Review of a minibinder against a DUF1474 family protein

The starting design was a 74-residue minibinder with three helices, set against a helical face of a DUF1474 family protein. Structures and outcomes here were all computed, not measured, and each effect reflects how a prediction rated the interface.

Target sequence: MNWEIRNLMCNIEIVKEKLEDVATTHTWFVDGRFTKRSLKTKEEVVNYGLAYNKHRIHNEQVTELMLTYLEELDGLMNKFHEIEKASLSTDQSESNANVQSIYLNKY

Starting design: MTEQEKKAVKSRLADRAILAGIYFGSELDAAEGRRLAREMLAALIAQLRELVPDAPEADYDRMRRLHNEFLNRF

Co-folded model of the target and the binder:
Amino acid sequence: MNWEIRNLMCNIEIVKEKLEDVATTHTWFVDGRFTKRSLKTKEEVVNYGLAYNKHRIHNEQVTELMLTYLEELDGLMNKFHEIEKASLSTDQSESNANVQSIYLNKY
Amino acid sequence: MTEQEKKAVKSRLADRAILAGIYFGSELDAAEGRRLAREMLAALIAQLRELVPDAPEADYDRMRRLHNEFLNRF
């Protein structure tokens, strides 16, 4: 296996694990901050409103982190596509030469 | 431990330091949230020392900086 591809796969795994940690943390947030199916009392509604700013900041930061790691993953995928494109260009040149040879032989 | 494995541990622990700041920063009781965040960051720093004993101080400083950057937005 090409060490370049092996290194790329390791980096992808690291990003995957970081995204899993983001998802786990957000699960804890949802389960810990939204413990009830609905708010029923005036006190519950007021307490939710008092939490709004902290919940907003939490969600904004989780979104920022998610987008950052997805951008990192996209960069790694682009590196893989460039490696694949280079390999396919070499294979395509050999394949085109073979097809042309077969065609000429028929005529 | 290979250098690539050390890099993976450092990257994941830095991510967890960030996430501790985000999670505990959202705690409604600000004093309790910052106390819990401090405890979690200390635990993560201890994990880095245990898993990568030769990590330079810059790695710990990075974890603290990233943690505080996200925590302090609350």

The binder's first helix made most of the contacts. Its early turns lay along target N7, C10 and I14, and its R12, D15 and R16 met the charged stretch of target E17, K18 and D21. Further along, binder I18, L19, I22 and Y23 covered a more hydrophobic surface that included target V22, W28, F29 and L65. The following loop reached target R33, A51 and K54, while binder F70, R73 and F74, at the C-terminal end, sat around target Q61. This design was the first baseline, and each mutant was made from and compared with the baseline of the moment.

Predicted binding after F74R was sharply reduced. The binder's terminal phenylalanine had rested against target K54, I57 and H58, whereas arginine only grazed I57. Far away, binder Q4 also lost target N7 and C10. The patch appeared to suit a flat, nonpolar ring better than a flexible cation, particularly beside a lysine.

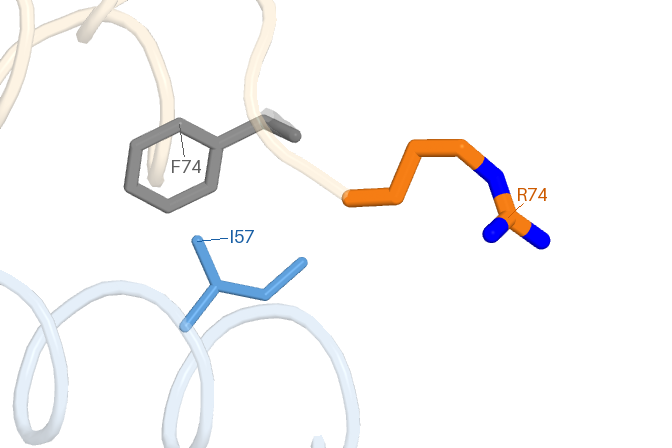
F74R near target I57, with the old binder laid onto the new pose; in the close-ups the old side chain is gray, the new one orange and target residues blue. In every panel, a dashed line is a polar contact in that particular model; some don't hold up in repeat predictions, and the text doesn't count them.

Per the model, R16E probably lowered affinity a great deal. Binder R16 had packed against target D21 and formed a salt bridge with it. Glutamate kept no steady contact, the pose shifted, and binder R12 lost its hold on target E17. Placing an acid opposite an acid likely turned attraction into repulsion.

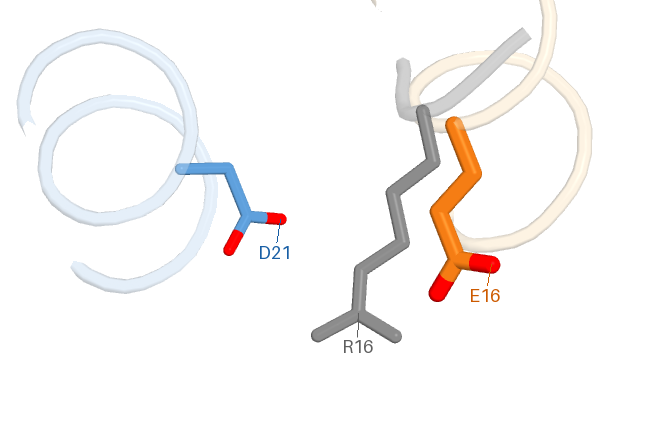
R16E and target D21.

The bottom line on S26Y was much poorer predicted binding. The binder's serine had hydrogen bonded to target R33 and sat against H58. Tyrosine reached target F29, R33, K54 and H55, with hydrogen bonds to K54 and H55. However, binder I22 lost its backbone hydrogen bond with target H58, and binder Y23 came off target T25 and F29. The large ring seemed to make its contacts at the expense of its neighbors' fit.

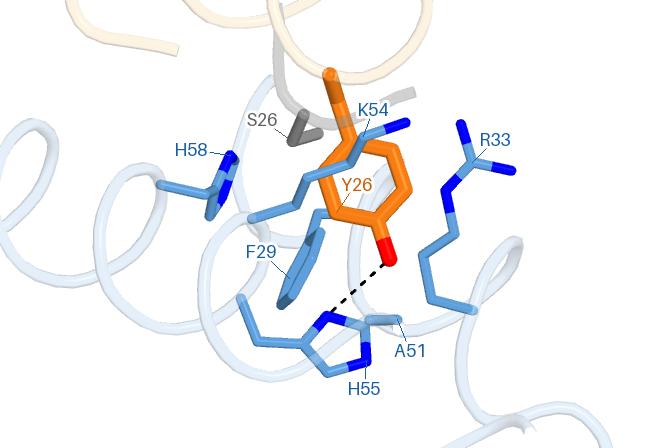
S26Y among target F29, R33, A51, K54, H55 and H58.

After G25Y, modelled binding fell steeply. The binder's glycine had only brushed target K54, and the mutant could not be placed on the target with confidence. That left no contacts to interpret, though a tyrosine may simply have been too bulky where the helix passed close to the target.

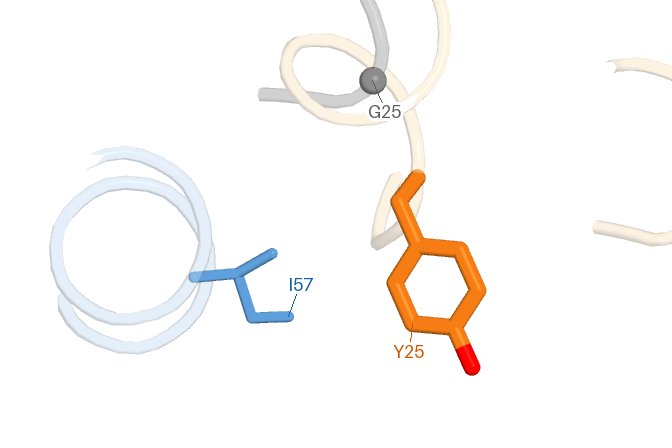
G25Y and target I57.

S11T with L28F probably left affinity about where it was, according to the model. Binder S11 had hydrogen bonded to target K18, and threonine instead packed against I14 and K18. In the binder's loop, phenylalanine kept the leucine's contact with target A51, added L50 and made a backbone hydrogen bond with K54. The extra packing brought no net gain, and neither mutation was kept.

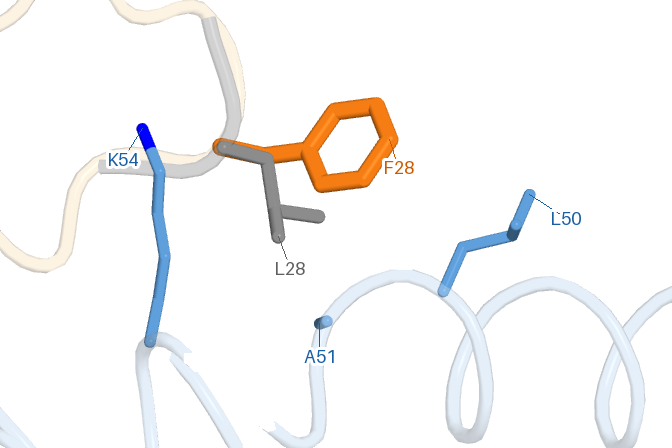
L28F beside target L50, A51 and K54.

For K7R with R73W, the upshot was poorer predicted binding. Binder K7 had been in marginal contact with target N11, and arginine found no steady partner. Tryptophan at binder position 73 still lay against target Q61 but could not replace the salt bridge to E64. That loss was a plausible cause, although the two mutations were not separated.

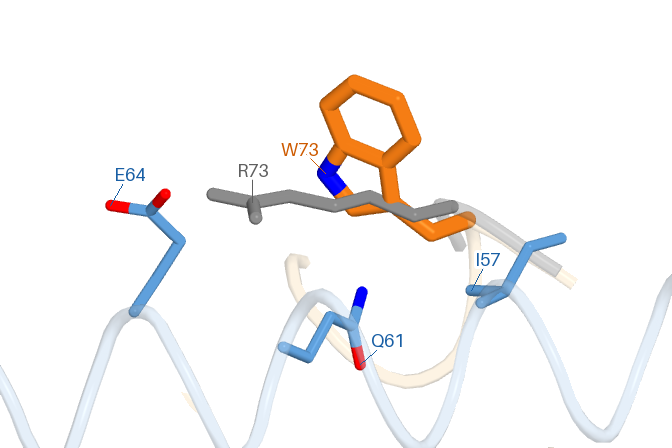
R73W with target I57, Q61 and E64.

Computed binding after R12I was much reduced. Binder R12 had lain along target E17 and paired with the charges of both E17 and D21. The short, uncharged isoleucine scarcely reached E17 and K18. Losses extended to binder Y23 at target R33 and binder R73 at target Q61, suggesting that this arginine helped seat the whole binder.

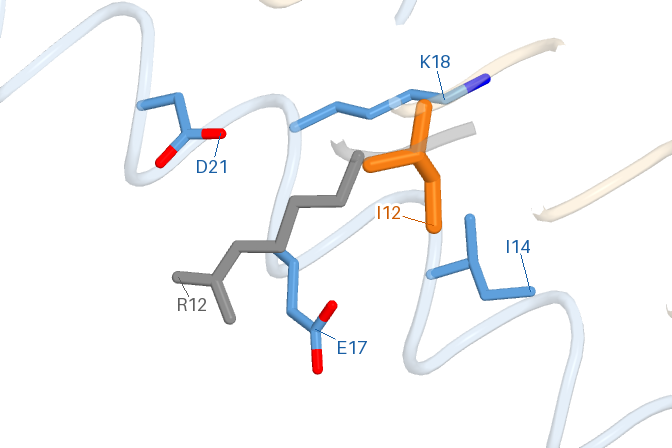
R12I facing target I14, E17, K18 and D21.

Per the model, E27S with A43V probably raised affinity. Serine at binder position 27 gave up the salt bridge to target R33 but kept the backbone hydrogen bond with K54. Nearby, binder G25 gained a backbone hydrogen bond with target K54, and binder S26 gained one with R33, along with a hydrogen bond to H58. Binder I22 and Y23 lost their backbone bonds to those last two residues, and binder Q4 left target C10. Position 43, in the binder's second helix, had no steady target contact before or after. The loop may have settled more favorably, or valine may have acted through the binder's fold, so neither mutation could take sole credit. Both were carried into the new baseline.

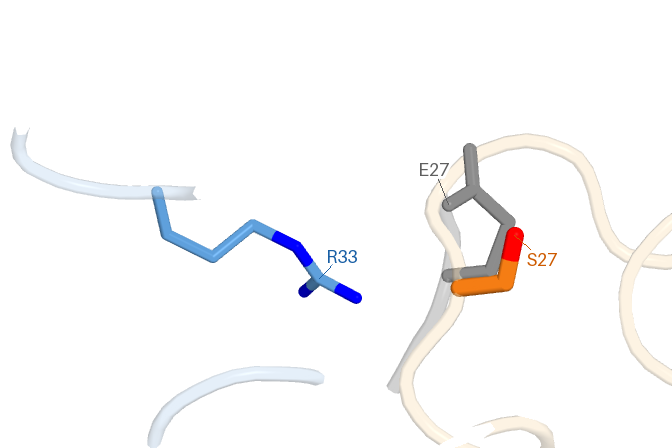
E27S and target R33.

R16Y with F70E came down to far weaker predicted binding. No reliable pose emerged. The pair removed the charge that binder R16 had offered target D21, and put an acid in place of binder F70, which had packed against target Q61, E64 and L65. Either could have been damaging, since the new glutamate would also have been near the negative charge of E64.

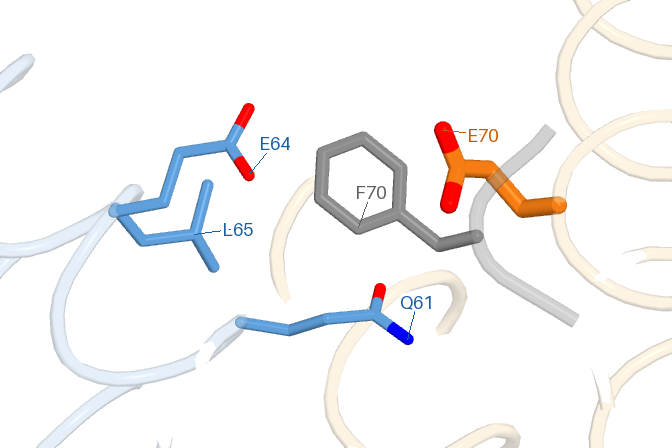
F70E near target Q61, E64 and L65, with the mutant laid onto the earlier design's pose.

After D15E, binding was predicted to be reduced. Binder D15 had packed against target K18 and Y69 and hydrogen bonded to Y69, while sitting close to the like charge of target D21. Glutamate lost the hydrogen bond and pressed directly against D21, and binder R16 lost its packing there. The added length apparently spoiled a polar contact while leaving the repulsion in place.

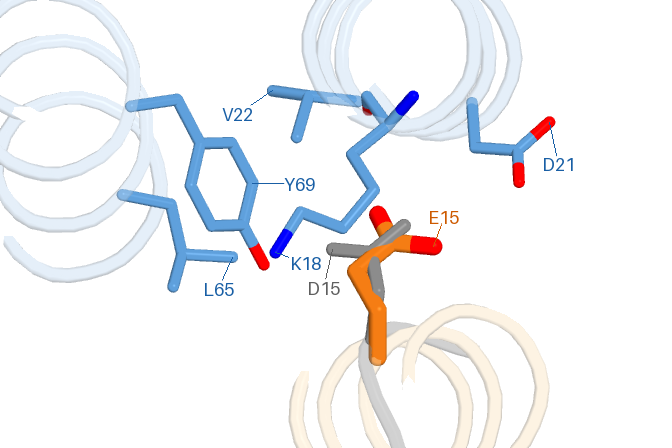
D15E among target K18, D21, V22, L65 and Y69.

The model indicated that L19I probably cost a great deal of affinity. Binder L19 had nestled among target D21, V22, T25 and L65. Isoleucine kept the others but missed L65, and the binder's R12 and R16 lost some of their contacts with target E17 and D21. Because the two side chains are isomers, shape was the likely issue: branching next to the backbone seemed to fit this pocket poorly.

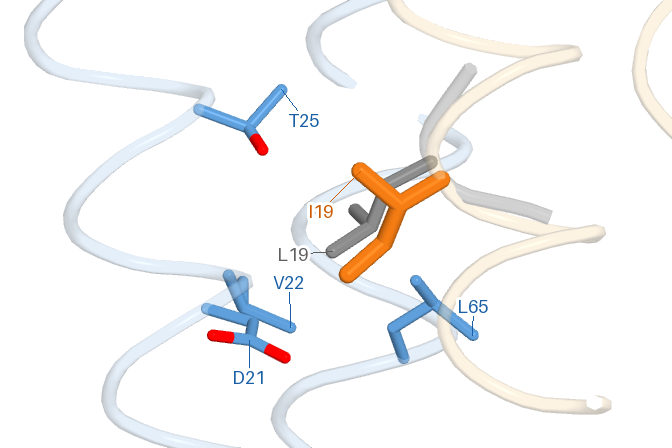
L19I with target D21, V22, T25 and L65.

The bottom line on L19I with R73Y was much poorer modelled binding. This mutant had no dependable pose. Tyrosine removed the charge that had paired binder position 73 with target E64, but L19I had already done badly alone. The result showed only that R73Y did not rescue it.

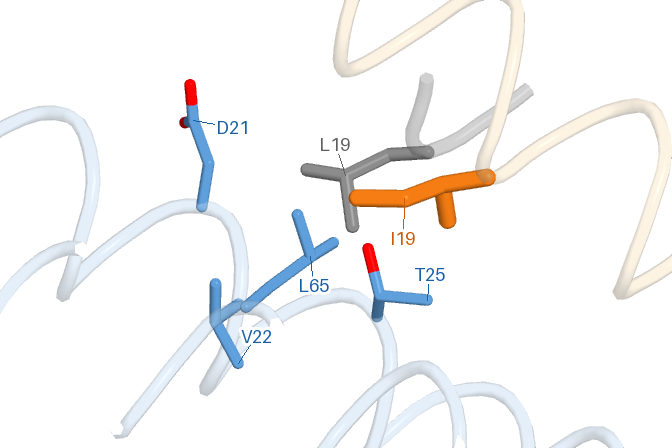
L19I, from the double mutant, with target D21, V22, T25 and L65.

Predicted binding after R12K with R16Y dropped steeply. Again the binder's position was uncertain. Lysine preserved the charge at binder position 12 but lacked the broad guanidinium group that had bridged target E17 and D21, and tyrosine at 16 offered D21 no charge at all. With R16Y present, it remained unknown whether lysine alone would serve.

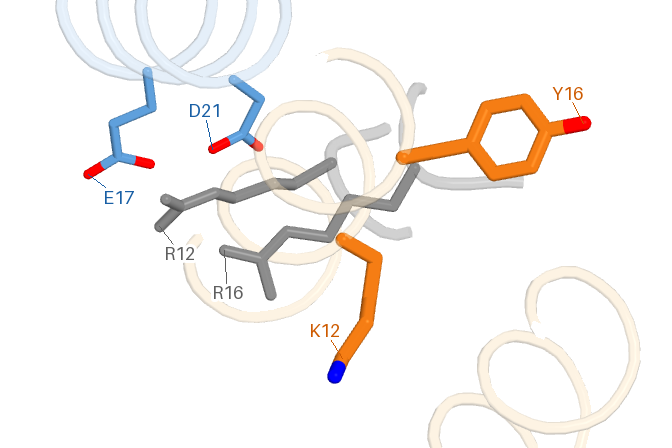
R12K and R16Y near target E17 and D21, with the mutant laid onto the earlier design's pose.

Per the model, L19V with G25E probably weakened affinity severely. The prediction did not settle on a pose. Valine branches like isoleucine and is shorter, so it would be expected to fall short of target L65 too. Glutamate added bulk where the backbone of binder G25 had bonded to target K54. Both changes resembled earlier unfavorable ones, and their shares could not be assigned.

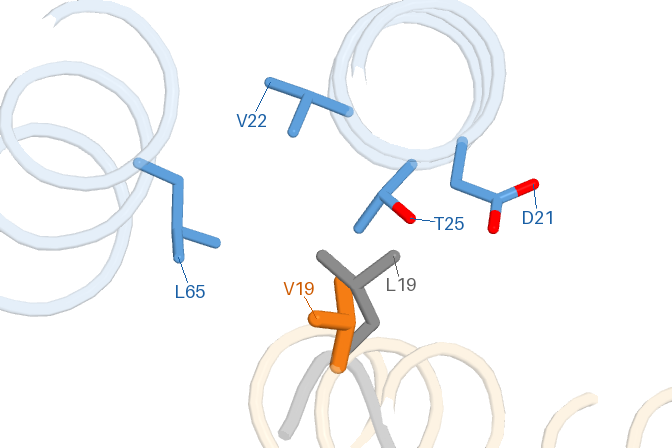
L19V with target D21, V22, T25 and L65.

For I22L, the net result was poorer predicted binding. Binder I22 had packed against target H58, Q61 and L65, and leucine traded L65 for V62. Binder S26 lost its hydrogen bond to target H58 and binder R16 its packing on target D21, despite new contacts from binder L28 and F74. As at position 19, swapping isomers cost contact with L65, which hinted that this target leucine needed close coverage.

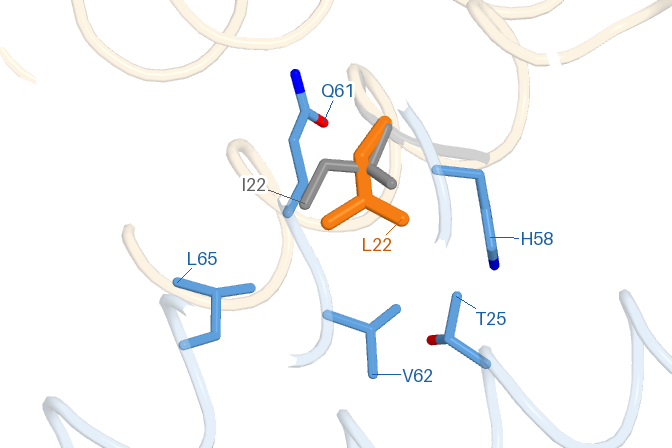
I22L among target T25, H58, Q61, V62 and L65.

Computed binding after D15N was improved. Asparagine at binder position 15 kept the packing on target K18 and Y69 and the hydrogen bond to Y69. It also removed the negative charge beside target D21 and donated a hydrogen bond to the backbone of K18, which a charged aspartate cannot do. Binder Q4 and K7 engaged target C10, N11 and I14 more fully, although binder S11 lost its bond to target K18 and binder R12 its salt bridge to target E17. A neutral amide of the same size evidently suited the site, and this mutant became the baseline.

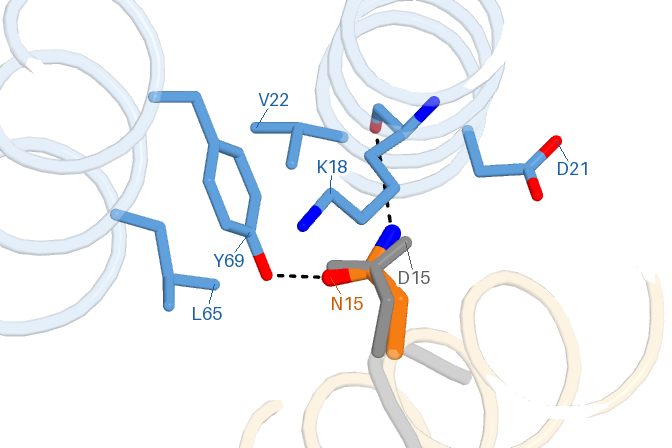
D15N among target K18, D21, V22, L65 and Y69.

According to the model, L28S probably made little difference to affinity. Binder L28 had packed against target A51 and K54, and serine kept only a slight touch on K54. Binder G25 lost its backbone bond to that lysine, while binder I22 and Y23 regained theirs to target H58 and R33. Taken with the earlier phenylalanine mutant, this suggested a tolerant loop position. The baseline kept its leucine.

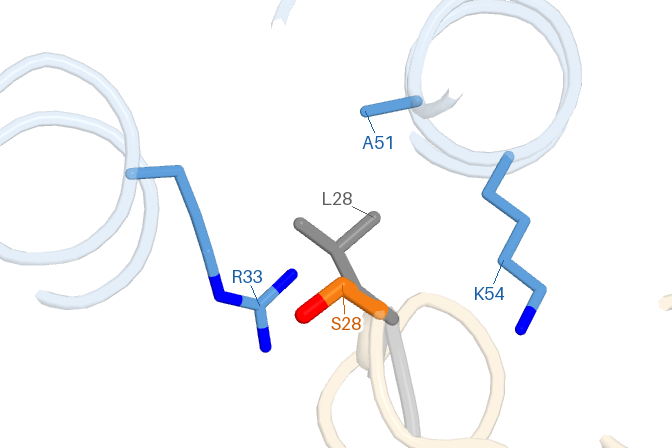
L28S near target R33, A51 and K54.

The bottom line on N15Q was much poorer predicted binding. Glutamine at binder position 15 still bonded to the backbone of target K18 and packed against K18 and Y69, but it lost the hydrogen bond to Y69. The contacts of binder S11 and R12 lost with D15N returned, while binder Q4 and K7 let go of target N11, and K7 of I14. Glutamate had missed the Y69 bond as well, so one extra methylene appeared to be too much, with or without a charge.

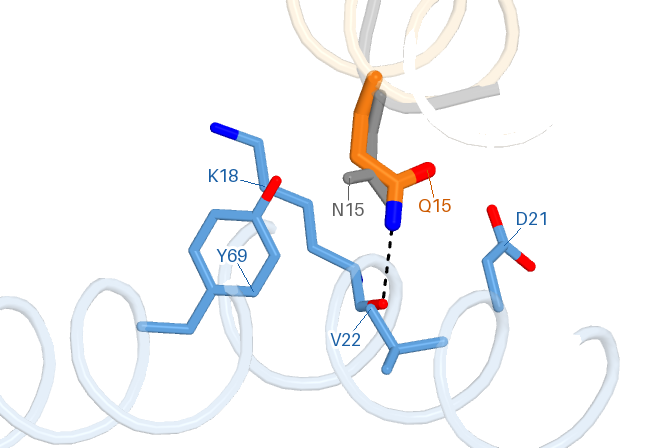
N15Q with target K18, D21, V22 and Y69.

The best design overall carried D15N, E27S and A43V. It had a confidently modelled interface and was predicted to bind far better than the starting design.

Final design: MTEQEKKAVKSRLANRAILAGIYFGSSLDAAEGRRLAREMLAVLIAQLRELVPDAPEADYDRMRRLHNEFLNRF

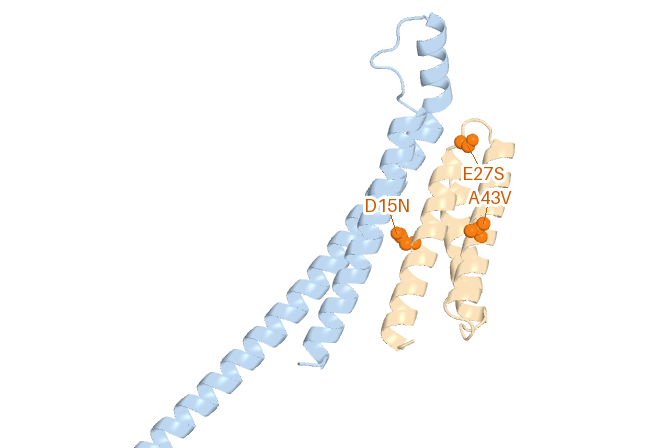
The whole final complex, with the target pale blue, the binder pale orange and the side chains that differ from the start as orange spheres.

For this target, the predictions favored arginines at binder positions 12 and 16, facing the acidic patch of target E17 and D21. Between them, position 15 did best as asparagine, neutral and the right length to bond with both target Y69 and the K18 backbone. The hydrophobic center favored leucine at binder 19 and isoleucine at 22, both touching target L65, and phenylalanine at 74 against target K54, I57 and H58. Binder F70 and R73, near target Q61 and E64, also looked worth keeping, though they were changed only in double mutants.

Where the first helix met the loop, the predictions favored small residues, glycine at binder 25 and serine at 26. Serine at 27 was supported only together with valine at 43, and position 28 appeared flexible in its needs. The changes to avoid were acids near target D21, longer side chains at binder 15, branching next to the backbone at 19, and large rings at 25 or 26.